Mutating a nanobody against an acyl carrier protein

The target is an acyl carrier protein from Cystobacterineae, one of a family of small proteins that shuttle growing acyl chains between enzymes. Its site spans a loop, a short helix and the long final helix, which ends in a positively charged stretch.

Target sequence: MASNIPIDEIGREVRAIIAGALRRPVEQVPLTASLESGLGIDSLAMIEINIALEERFRFAMPEMTSPAEANLQTVEDLARFVAAQLDLQKRRAG

Starting binder, a 122-residue nanobody: QVQLVESGGGLVQPGGSLRLSCAASGFSLKFFEMTWVRQAPGKGPEWIADIYGDGIVNRDDSTKGRFTISRDNAKNTLYLQMTSLKPEDTALYYCTALTISDILTGSPSDYRGPGTQVTVSS

Here is the predicted structure of the unmutated complex.
């Protein structure tokens, strides 16, 4: 059974959330961008992004202050992490 | 570098108890669905239970209330408390962290440890 939200849509939304948190155009947040070294996401930005992700996708996760805590390197990694969190929510609700 | 290392296995008599540990390094296990799996010789892997947040799912009815998964986020360690052990519980026990790739592809987790052997024998 496929997810209710396509990975492409999750990727677009994650890019938009990151762009908003960094106050940058979404064009500057490609899926291949490195979260820490490329985009310079610090702990405050990561917390803002975490809150926005939870609100947008309606899930809850432990507070993440650094992408490295969840072994995330790129924007795409974060998008895939969100997809995994949504799948966990569906499996536990069912 | 991500690593999972299991310990606490050994030889135990039927009816005995063991607590297995799975120490994680290179990541915080609280962000992942963590799972205990066992594999007896000549058999496929058997998912026992998983934990994410405060939600626990026991996947293996054969362990029916005898095994309890838990975790200690401060020690970055996953546990499996085993009681009332039976000879059919003899297996290699290992832990996994379910990754995004595992969910999307349906493939076994790349994040697993080498396992700890549990042998239940008179």
């Amino acid at each position: 059974m496929a997810s209710n939200i396509p990975i492409d849509e999750i990727g677009r939304e994650v890019r938009a959330i990151i762009a908003g948190a960094l106050r940058r155009p979404v064009e500057q947040v490609p899926l291949t961008a490195s979260l820490e070294s490329g985009l310079g996401i610090d702990s405050l930005a990561m917390i803002e992004i975490n809150i926005a992700l939870e609100e947008r996708f309606r899930f809850a996760m432990p507070e993440m202050t650094s992408p490295a805590e969840a072994n995330l390197q790129t924007v795409e990694d974060l998008a895939r992490f969100v997809a995994a969190q949504l799948d966990l929510q569906k499996r536990r609700a069912g | 570098q991500v690593q999972l290392v299991e310990s606490g296995g050994g030889l135990v008599q039927p009816g005995g108890s063991l607590r297995l540990s799975c120490a994680a390094s290179g990541f915080s296990l609280k962000f992942f669905e963590m799972t205990w799996v066992r594999q007896a010789p000549g058999k496929g892997p058997e998912w026992i239970a998983d934990i994410y947040g405060d939600g626990i799912v026991n996947r293996d009815d054969s362990t029916k209330g005898r095994f309890t998964i838990s975790r200690d986020n401060a020690k970055n360690t996953l546990y499996l408390q085993m009681t009332s052990l039976k000879p059919e519980d003899t297996a290699l026990y290992y832990c996994t962290a379910l990754t995004i790739s595992d969910i999307l592809t349906g493939s076994p987790s790349d994040y697993r440890g080498p396992g700890t052997q549990v042998t239940v024998s008179s």

Residues are numbered sequentially along each chain, without an antibody numbering scheme. All structures and binding effects here come from computation, and none is measured.

At the start, the binder's CDR1 loop lies against target residues P62 to M64, E69, A70 and F81. CDR2 meets the target's final helix at Q85, L88 and R92, while CDR3 touches it at R80, A84 and D87. Each trial mutates the best design so far, initially the starting binder.

Trial 1, I100V, is predicted to be an affinity-reducing change. In CDR3, I100 rests against target R80 and A84. Valine is one carbon shorter and may fill that space less well, but the variant has no reliable pose in which to check this. Isoleucine stays.

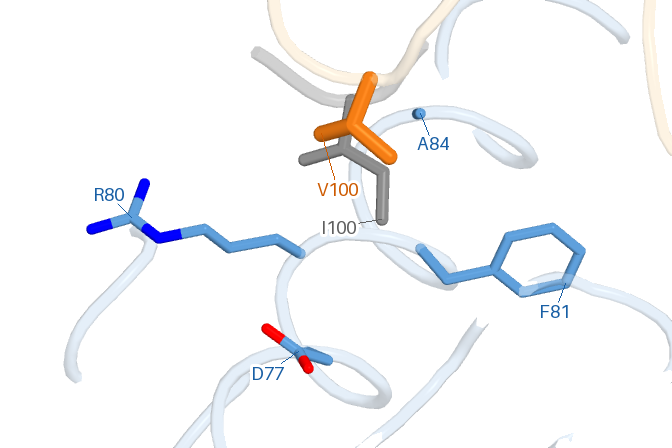
I100V beside target R80, F81 and A84, with the old side chain in gray, the new one in orange and target residues in blue. In every panel, a dashed line is a polar contact in that particular model; only those that persist from model to model count as bonds in the text.

Trial 2 swaps in Y52F, and the nanobody ends up a weaker binder in the prediction. Y52 in CDR2 hydrogen-bonds to target Q85 and leans on L88. Phenylalanine keeps the ring without the hydroxyl, which suggests that the hydrogen bond matters, although the new ring's placement is uncertain.

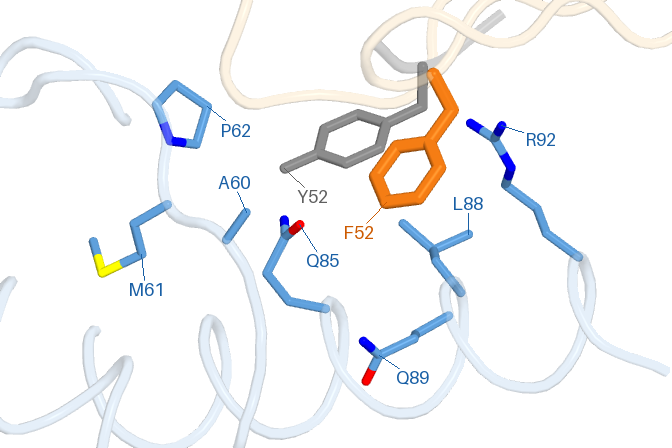
Y52F with target Q85, L88, Q89 and R92.

Trial 3, Y52L, ranks lower for predicted binding than the best design so far. Leucine could offer target L88 a nonpolar surface, but it has neither tyrosine's reach nor a group to bond with Q85. This is chemical inference, since no dependable structure emerges. Tyrosine stays.

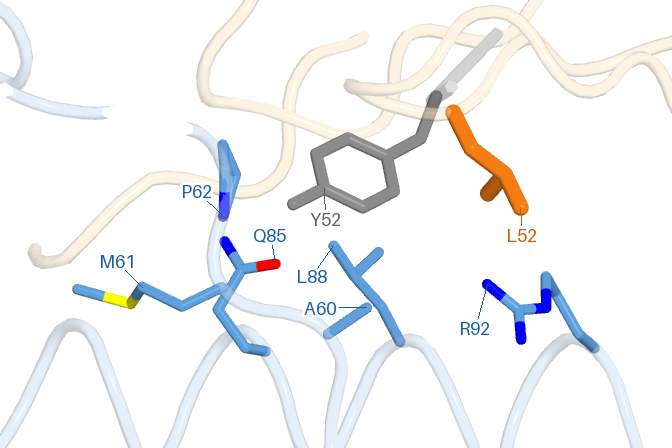
Y52L with target P62, Q85 and L88.

In trial 4, what F31Y does to modelled binding is reduce it. F31 in CDR1 nestles among target P62, E63, M64, E69, A70 and F81. The new contacts are unresolved, but an added hydroxyl may crowd this largely nonpolar patch or be costly to bury there.

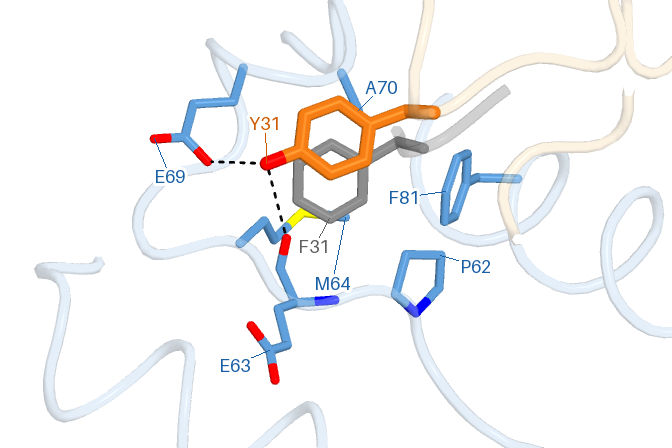
F31Y among target P62, M64, A70 and F81.

Trial 5, F32H, is flagged by the prediction as probably looser than the best design so far. F32 in CDR1 sits against target A70. The smaller, more polar histidine may cover that methyl group less well, though where it settles is unclear.

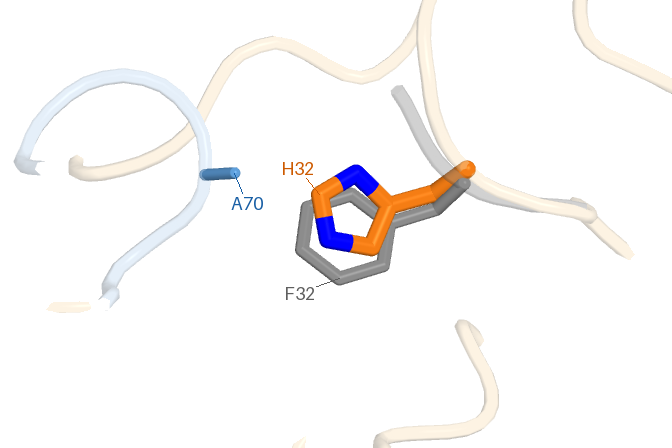
F32H near target A70, with the variant laid onto the earlier design's pose.

After L104D in trial 6, the binder is expected to bind more loosely. L104 in CDR3 has no consistent contact with the target, and the aspartate variant cannot be placed reliably, so contacts do not explain this result.

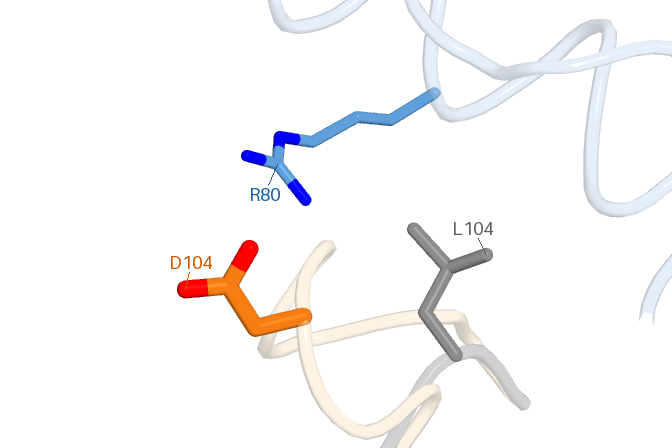
L104D near target R80, with the variant superimposed on the earlier design's pose.

Trial 7, G55R, is computed to be a roughly affinity-neutral change. The backbone of G55 in CDR2 hydrogen-bonds to target R92. The new arginine bonds to the backbone of R92 and lies against that residue, as binder Y52 now does too. Meanwhile binder D50 loses its salt bridge to R92, and binder R59 is no longer near the like charge of target R91. Gains and losses plausibly cancel, and the mutation is not kept.

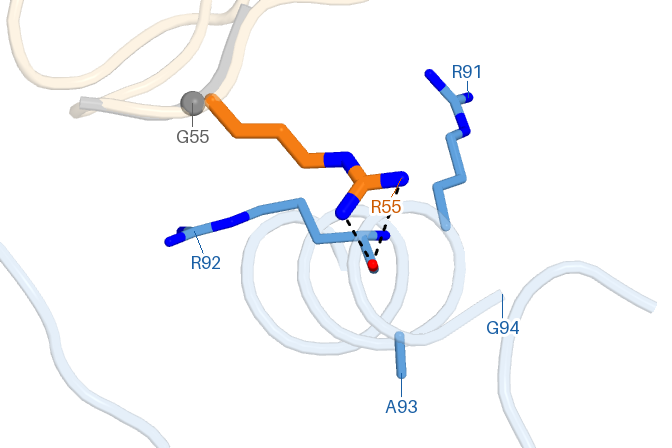
G55R with target R91, R92, A93 and G94.

Swap in S28N for trial 8 and the result is a weaker predicted binder. S28 in CDR1 makes a backbone-to-backbone hydrogen bond with target E69. Asparagine could in principle make the same bond, and without a trustworthy pose the cause remains open.

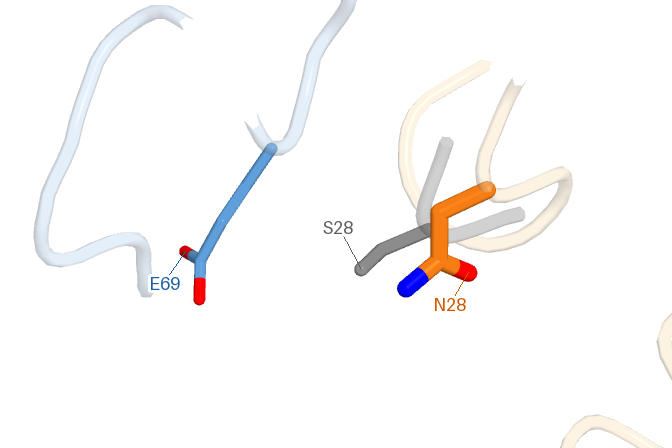
S28N beside target E69.

Compared with the best design so far, F27R in trial 9 ranks lower for computed binding. F27 in CDR1 only grazes target E69. Arginine near glutamate might seem attractive, but no settled structure supports a salt bridge. An aromatic residue here often braces CDR1 from within, so the mutation may disturb the loop's shape.

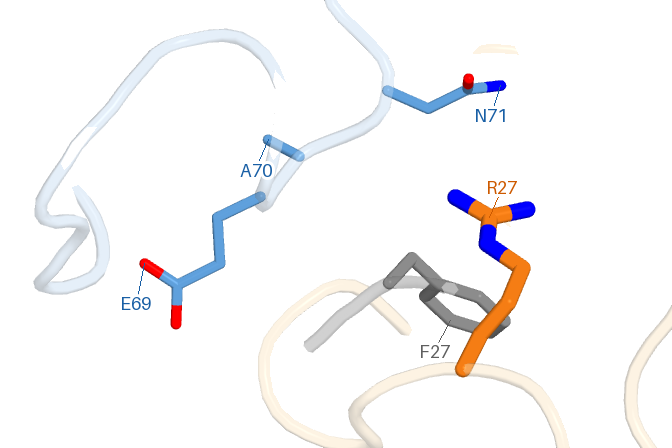
F27R with target E69, A70 and N71.

The effect of Y52D in trial 10 is to reduce predicted binding. Aspartate can accept hydrogen bonds, but it is probably too short to replace tyrosine's link to target Q85, and it offers little surface to L88. Its actual contacts cannot be assigned.

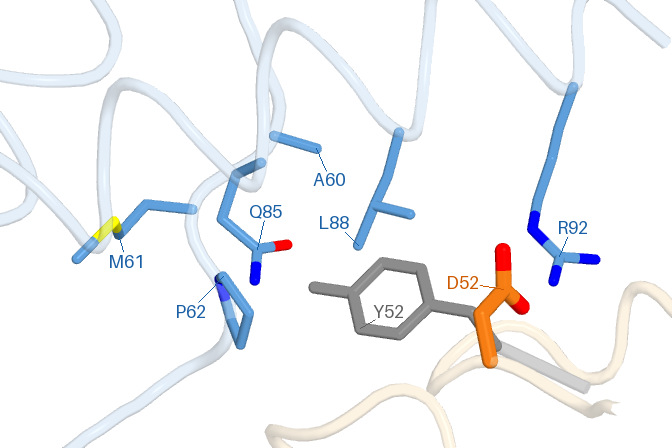
Y52D with target Q85, L88 and R92.

Trial 11, S28T, is modelled as probably looser than the best design so far. Threonine branches close to the main chain, which could strain the backbone bond to target E69, though the geometry is uncertain. Together with asparagine, it hints that this position prefers something small.

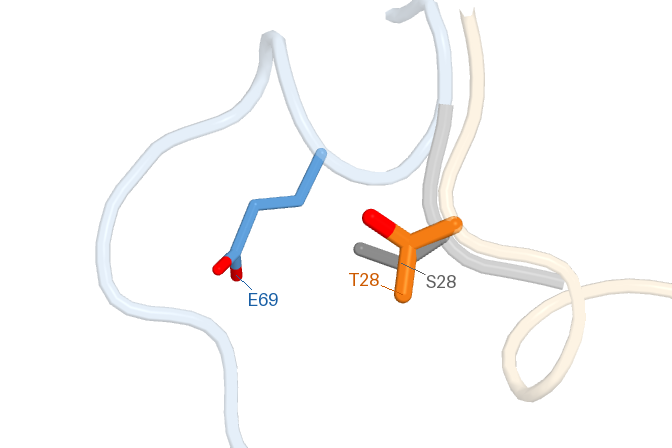
S28T beside target E69.

After F31D in trial 12, the binder is predicted to hold more loosely. A short, charged group replaces the ring that lay against target P62, M64 and F81. No clear pose results, but lost nonpolar contact and the cost of stripping water from a carboxylate are likely reasons. The starting binder remains the best design so far.

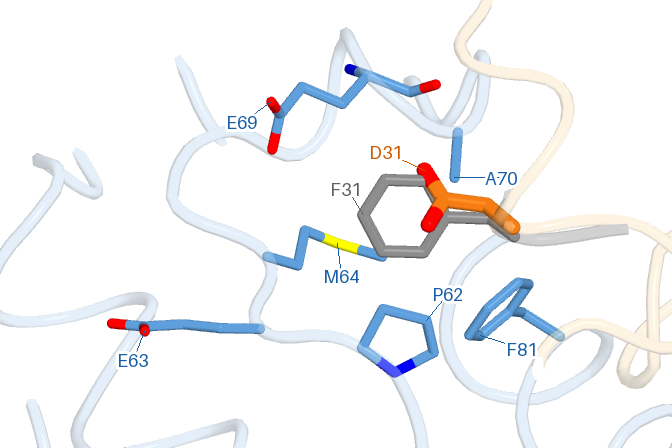
F31D among target P62, M64, A70 and F81, with the variant laid onto the earlier design's pose.

Trial 13, F32Y, is predicted to be an affinity-enhancing change. Tyrosine keeps the ring's contact with target A70, adds a hydrogen bond to the A70 backbone and reaches F81. Elsewhere, binder I103 takes over from I100 against target R80. Unlike histidine, tyrosine preserves the six-membered ring, and its polar tip seems well placed to find a partner. F32Y is carried forward.

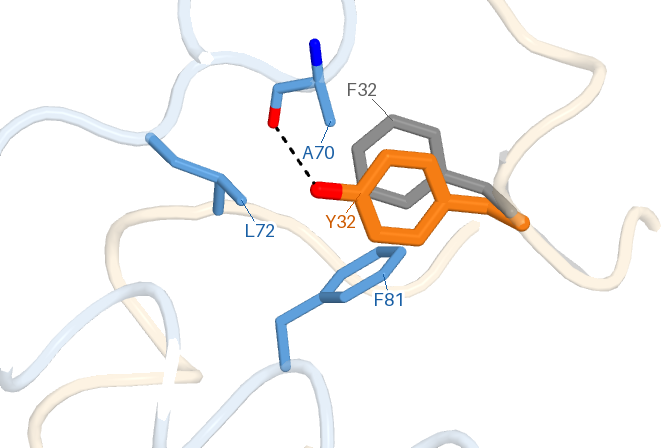
F32Y with target A70, L72 and F81.

Trial 14 swaps in F31I, and the nanobody ends up a stronger binder in the prediction. Isoleucine retains contact with target P62, M64, E69, A70 and F81, giving up E63 and the backbone hydrogen bond from position 31 to target Q85. Binder Y52 gains a hydrogen bond to target Q89. Binder K30 and I103 leave target P62 and R80, respectively, and binder R59 approaches the like charge of target R92. The patch apparently needs nonpolar bulk more than an aromatic ring. F31I joins F32Y.

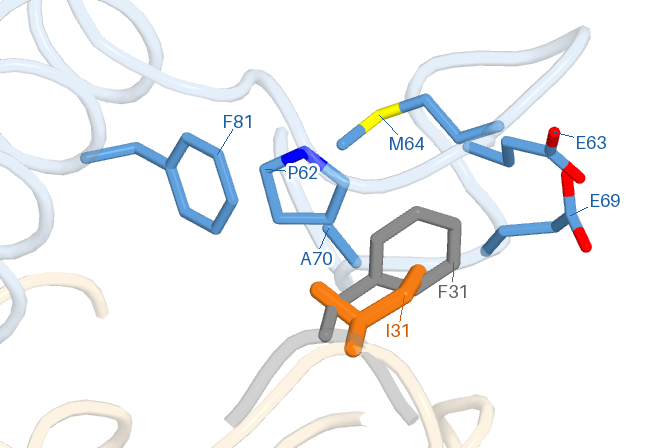
F31I among target P62, M64, A70 and F81.

Against the best design so far, now F31I+F32Y, L104V in trial 15 ranks lower for predicted binding. Leucine and valine both merely brush target N71. Farther away, binder S28 gains contact with target E69 and binder R59 moves away from target R92, but the hydrogen bonds from binder Y52 to Q89 and binder G55 to R92 disappear. Since aspartate also fares worse, leucine may help indirectly by shaping CDR3. It stays.

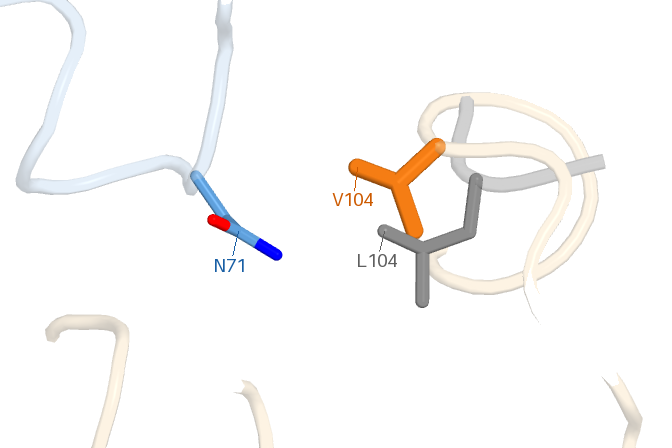
L104V near target N71.

What S28N does in trial 16, now added to F31I+F32Y, is reduce modelled binding sharply. The backbone bond to target E69 survives, and binder I103 regains target R80. However, binder E33 loses its contact with target L88 and its salt bridge to R91, while binder D50 loses its bridge to R92. The larger side chain may shift the whole binder enough to break distant charge pairs.

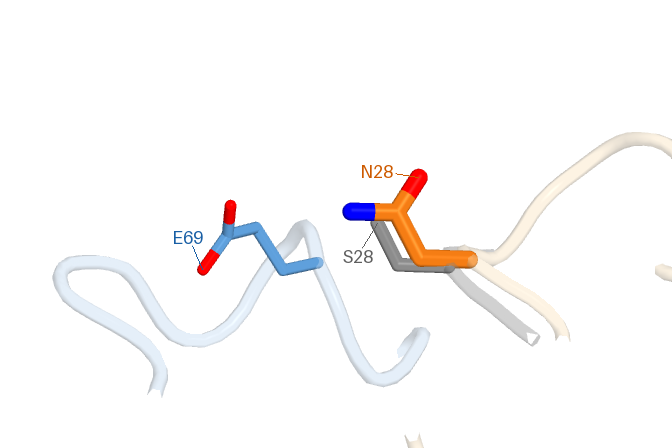
S28N next to target E69.

Trial 17, Y52V, is flagged as probably far looser in the prediction than the best design so far. By now Y52 hydrogen-bonds to target Q85 and Q89 and lies against L88 and R92. Valine keeps only the R92 contact. Binder D50 and G55 also lose their bonds to R92, and binder R59 is no longer close to it. Tyrosine appears both to grip the helix and to support its neighbors' contacts.

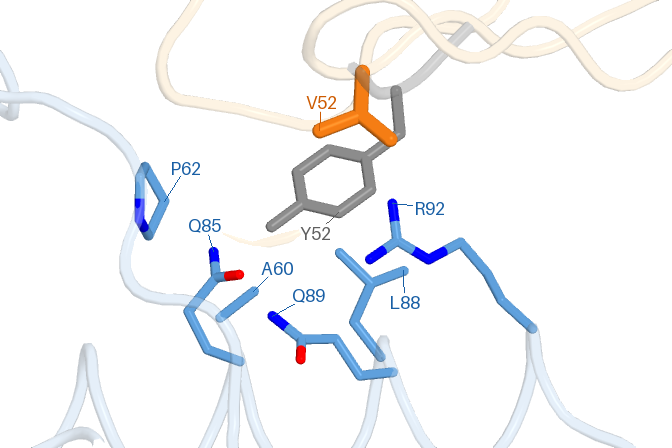
Y52V with target Q85, L88, Q89 and R92.

After D50F in trial 18, the binder is expected to bind much more loosely. This CDR2 position trades a salt bridge with target R92 for simple packing against it. Binder G55 loses its hydrogen bond to R92 as well, and separating binder R59 from that arginine evidently does not compensate. A ring seems a poor substitute for the negative charge, and aspartate stays.

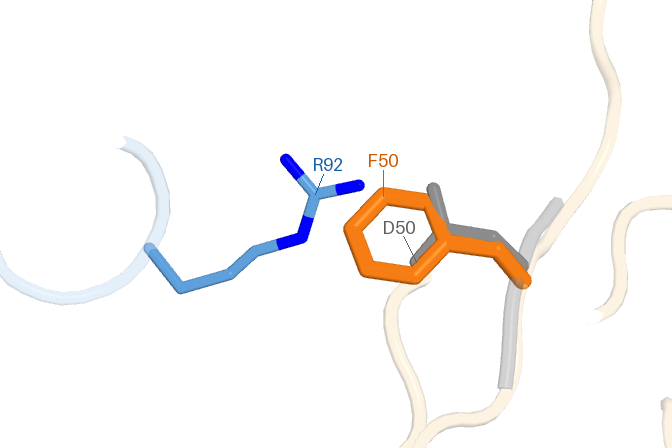
D50F beside target R92.

Trial 19, G55D, is computed to be an affinity-enhancing change. Aspartate keeps the backbone hydrogen bond to target R92 and adds a salt bridge with it. Binder S28 gains a further hydrogen bond to target E69, and binder Y52 settles against target Q89. Arginine here made little difference, albeit in the starting binder, so the benefit probably comes from complementary charge. G55D is kept.

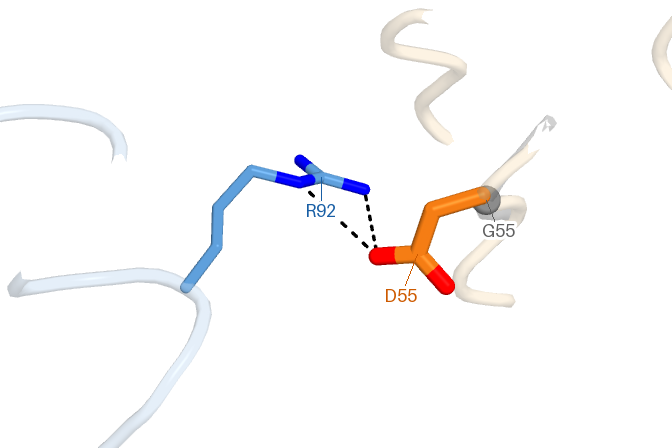
G55D beside target R92.

The best design overall is F31I+F32Y+G55D. Its predicted binding is far better than that of the starting binder, and its interface is modelled with moderate confidence.

Final sequence: QVQLVESGGGLVQPGGSLRLSCAASGFSLKIYEMTWVRQAPGKGPEWIADIYGDDIVNRDDSTKGRFTISRDNAKNTLYLQMTSLKPEDTALYYCTALTISDILTGSPSDYRGPGTQVTVSS

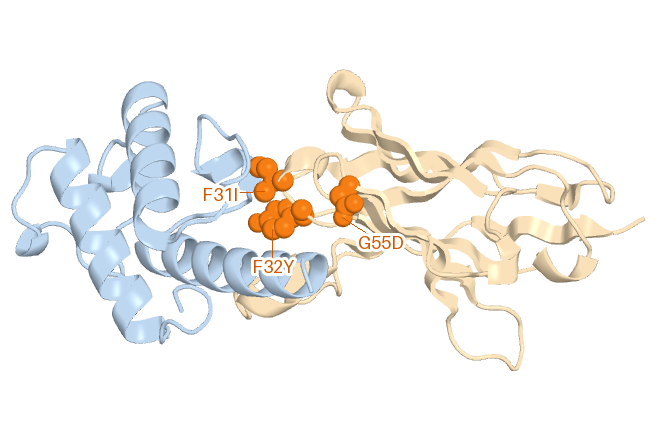
The whole final complex, with the target in pale blue, the binder in pale orange and the side chains of F31I+F32Y+G55D as orange spheres.

For this target, the predictions favor a binder that pairs a nonpolar grip with an acidic patch. In CDR1, position 31 wants a hydrophobic side chain against target P62, M64 and F81, with isoleucine the best of those tried, at least alongside Y32. Position 32 wants tyrosine to reach the target's A70 backbone. In CDR2, position 52 wants tyrosine, with both its ring and its hydroxyl, along target Q85, L88 and Q89. Acidic binder residues at 33, 50 and 55 complement target R91 and R92, although E33 itself is never varied.

The predictions argue against enlarging binder S28, putting a hydroxyl or negative charge at 31, placing histidine at 32, replacing Y52 or trading D50 for a ring. They also favor keeping binder F27, I100 and L104, even though these residues have little direct contact with the target in the final design.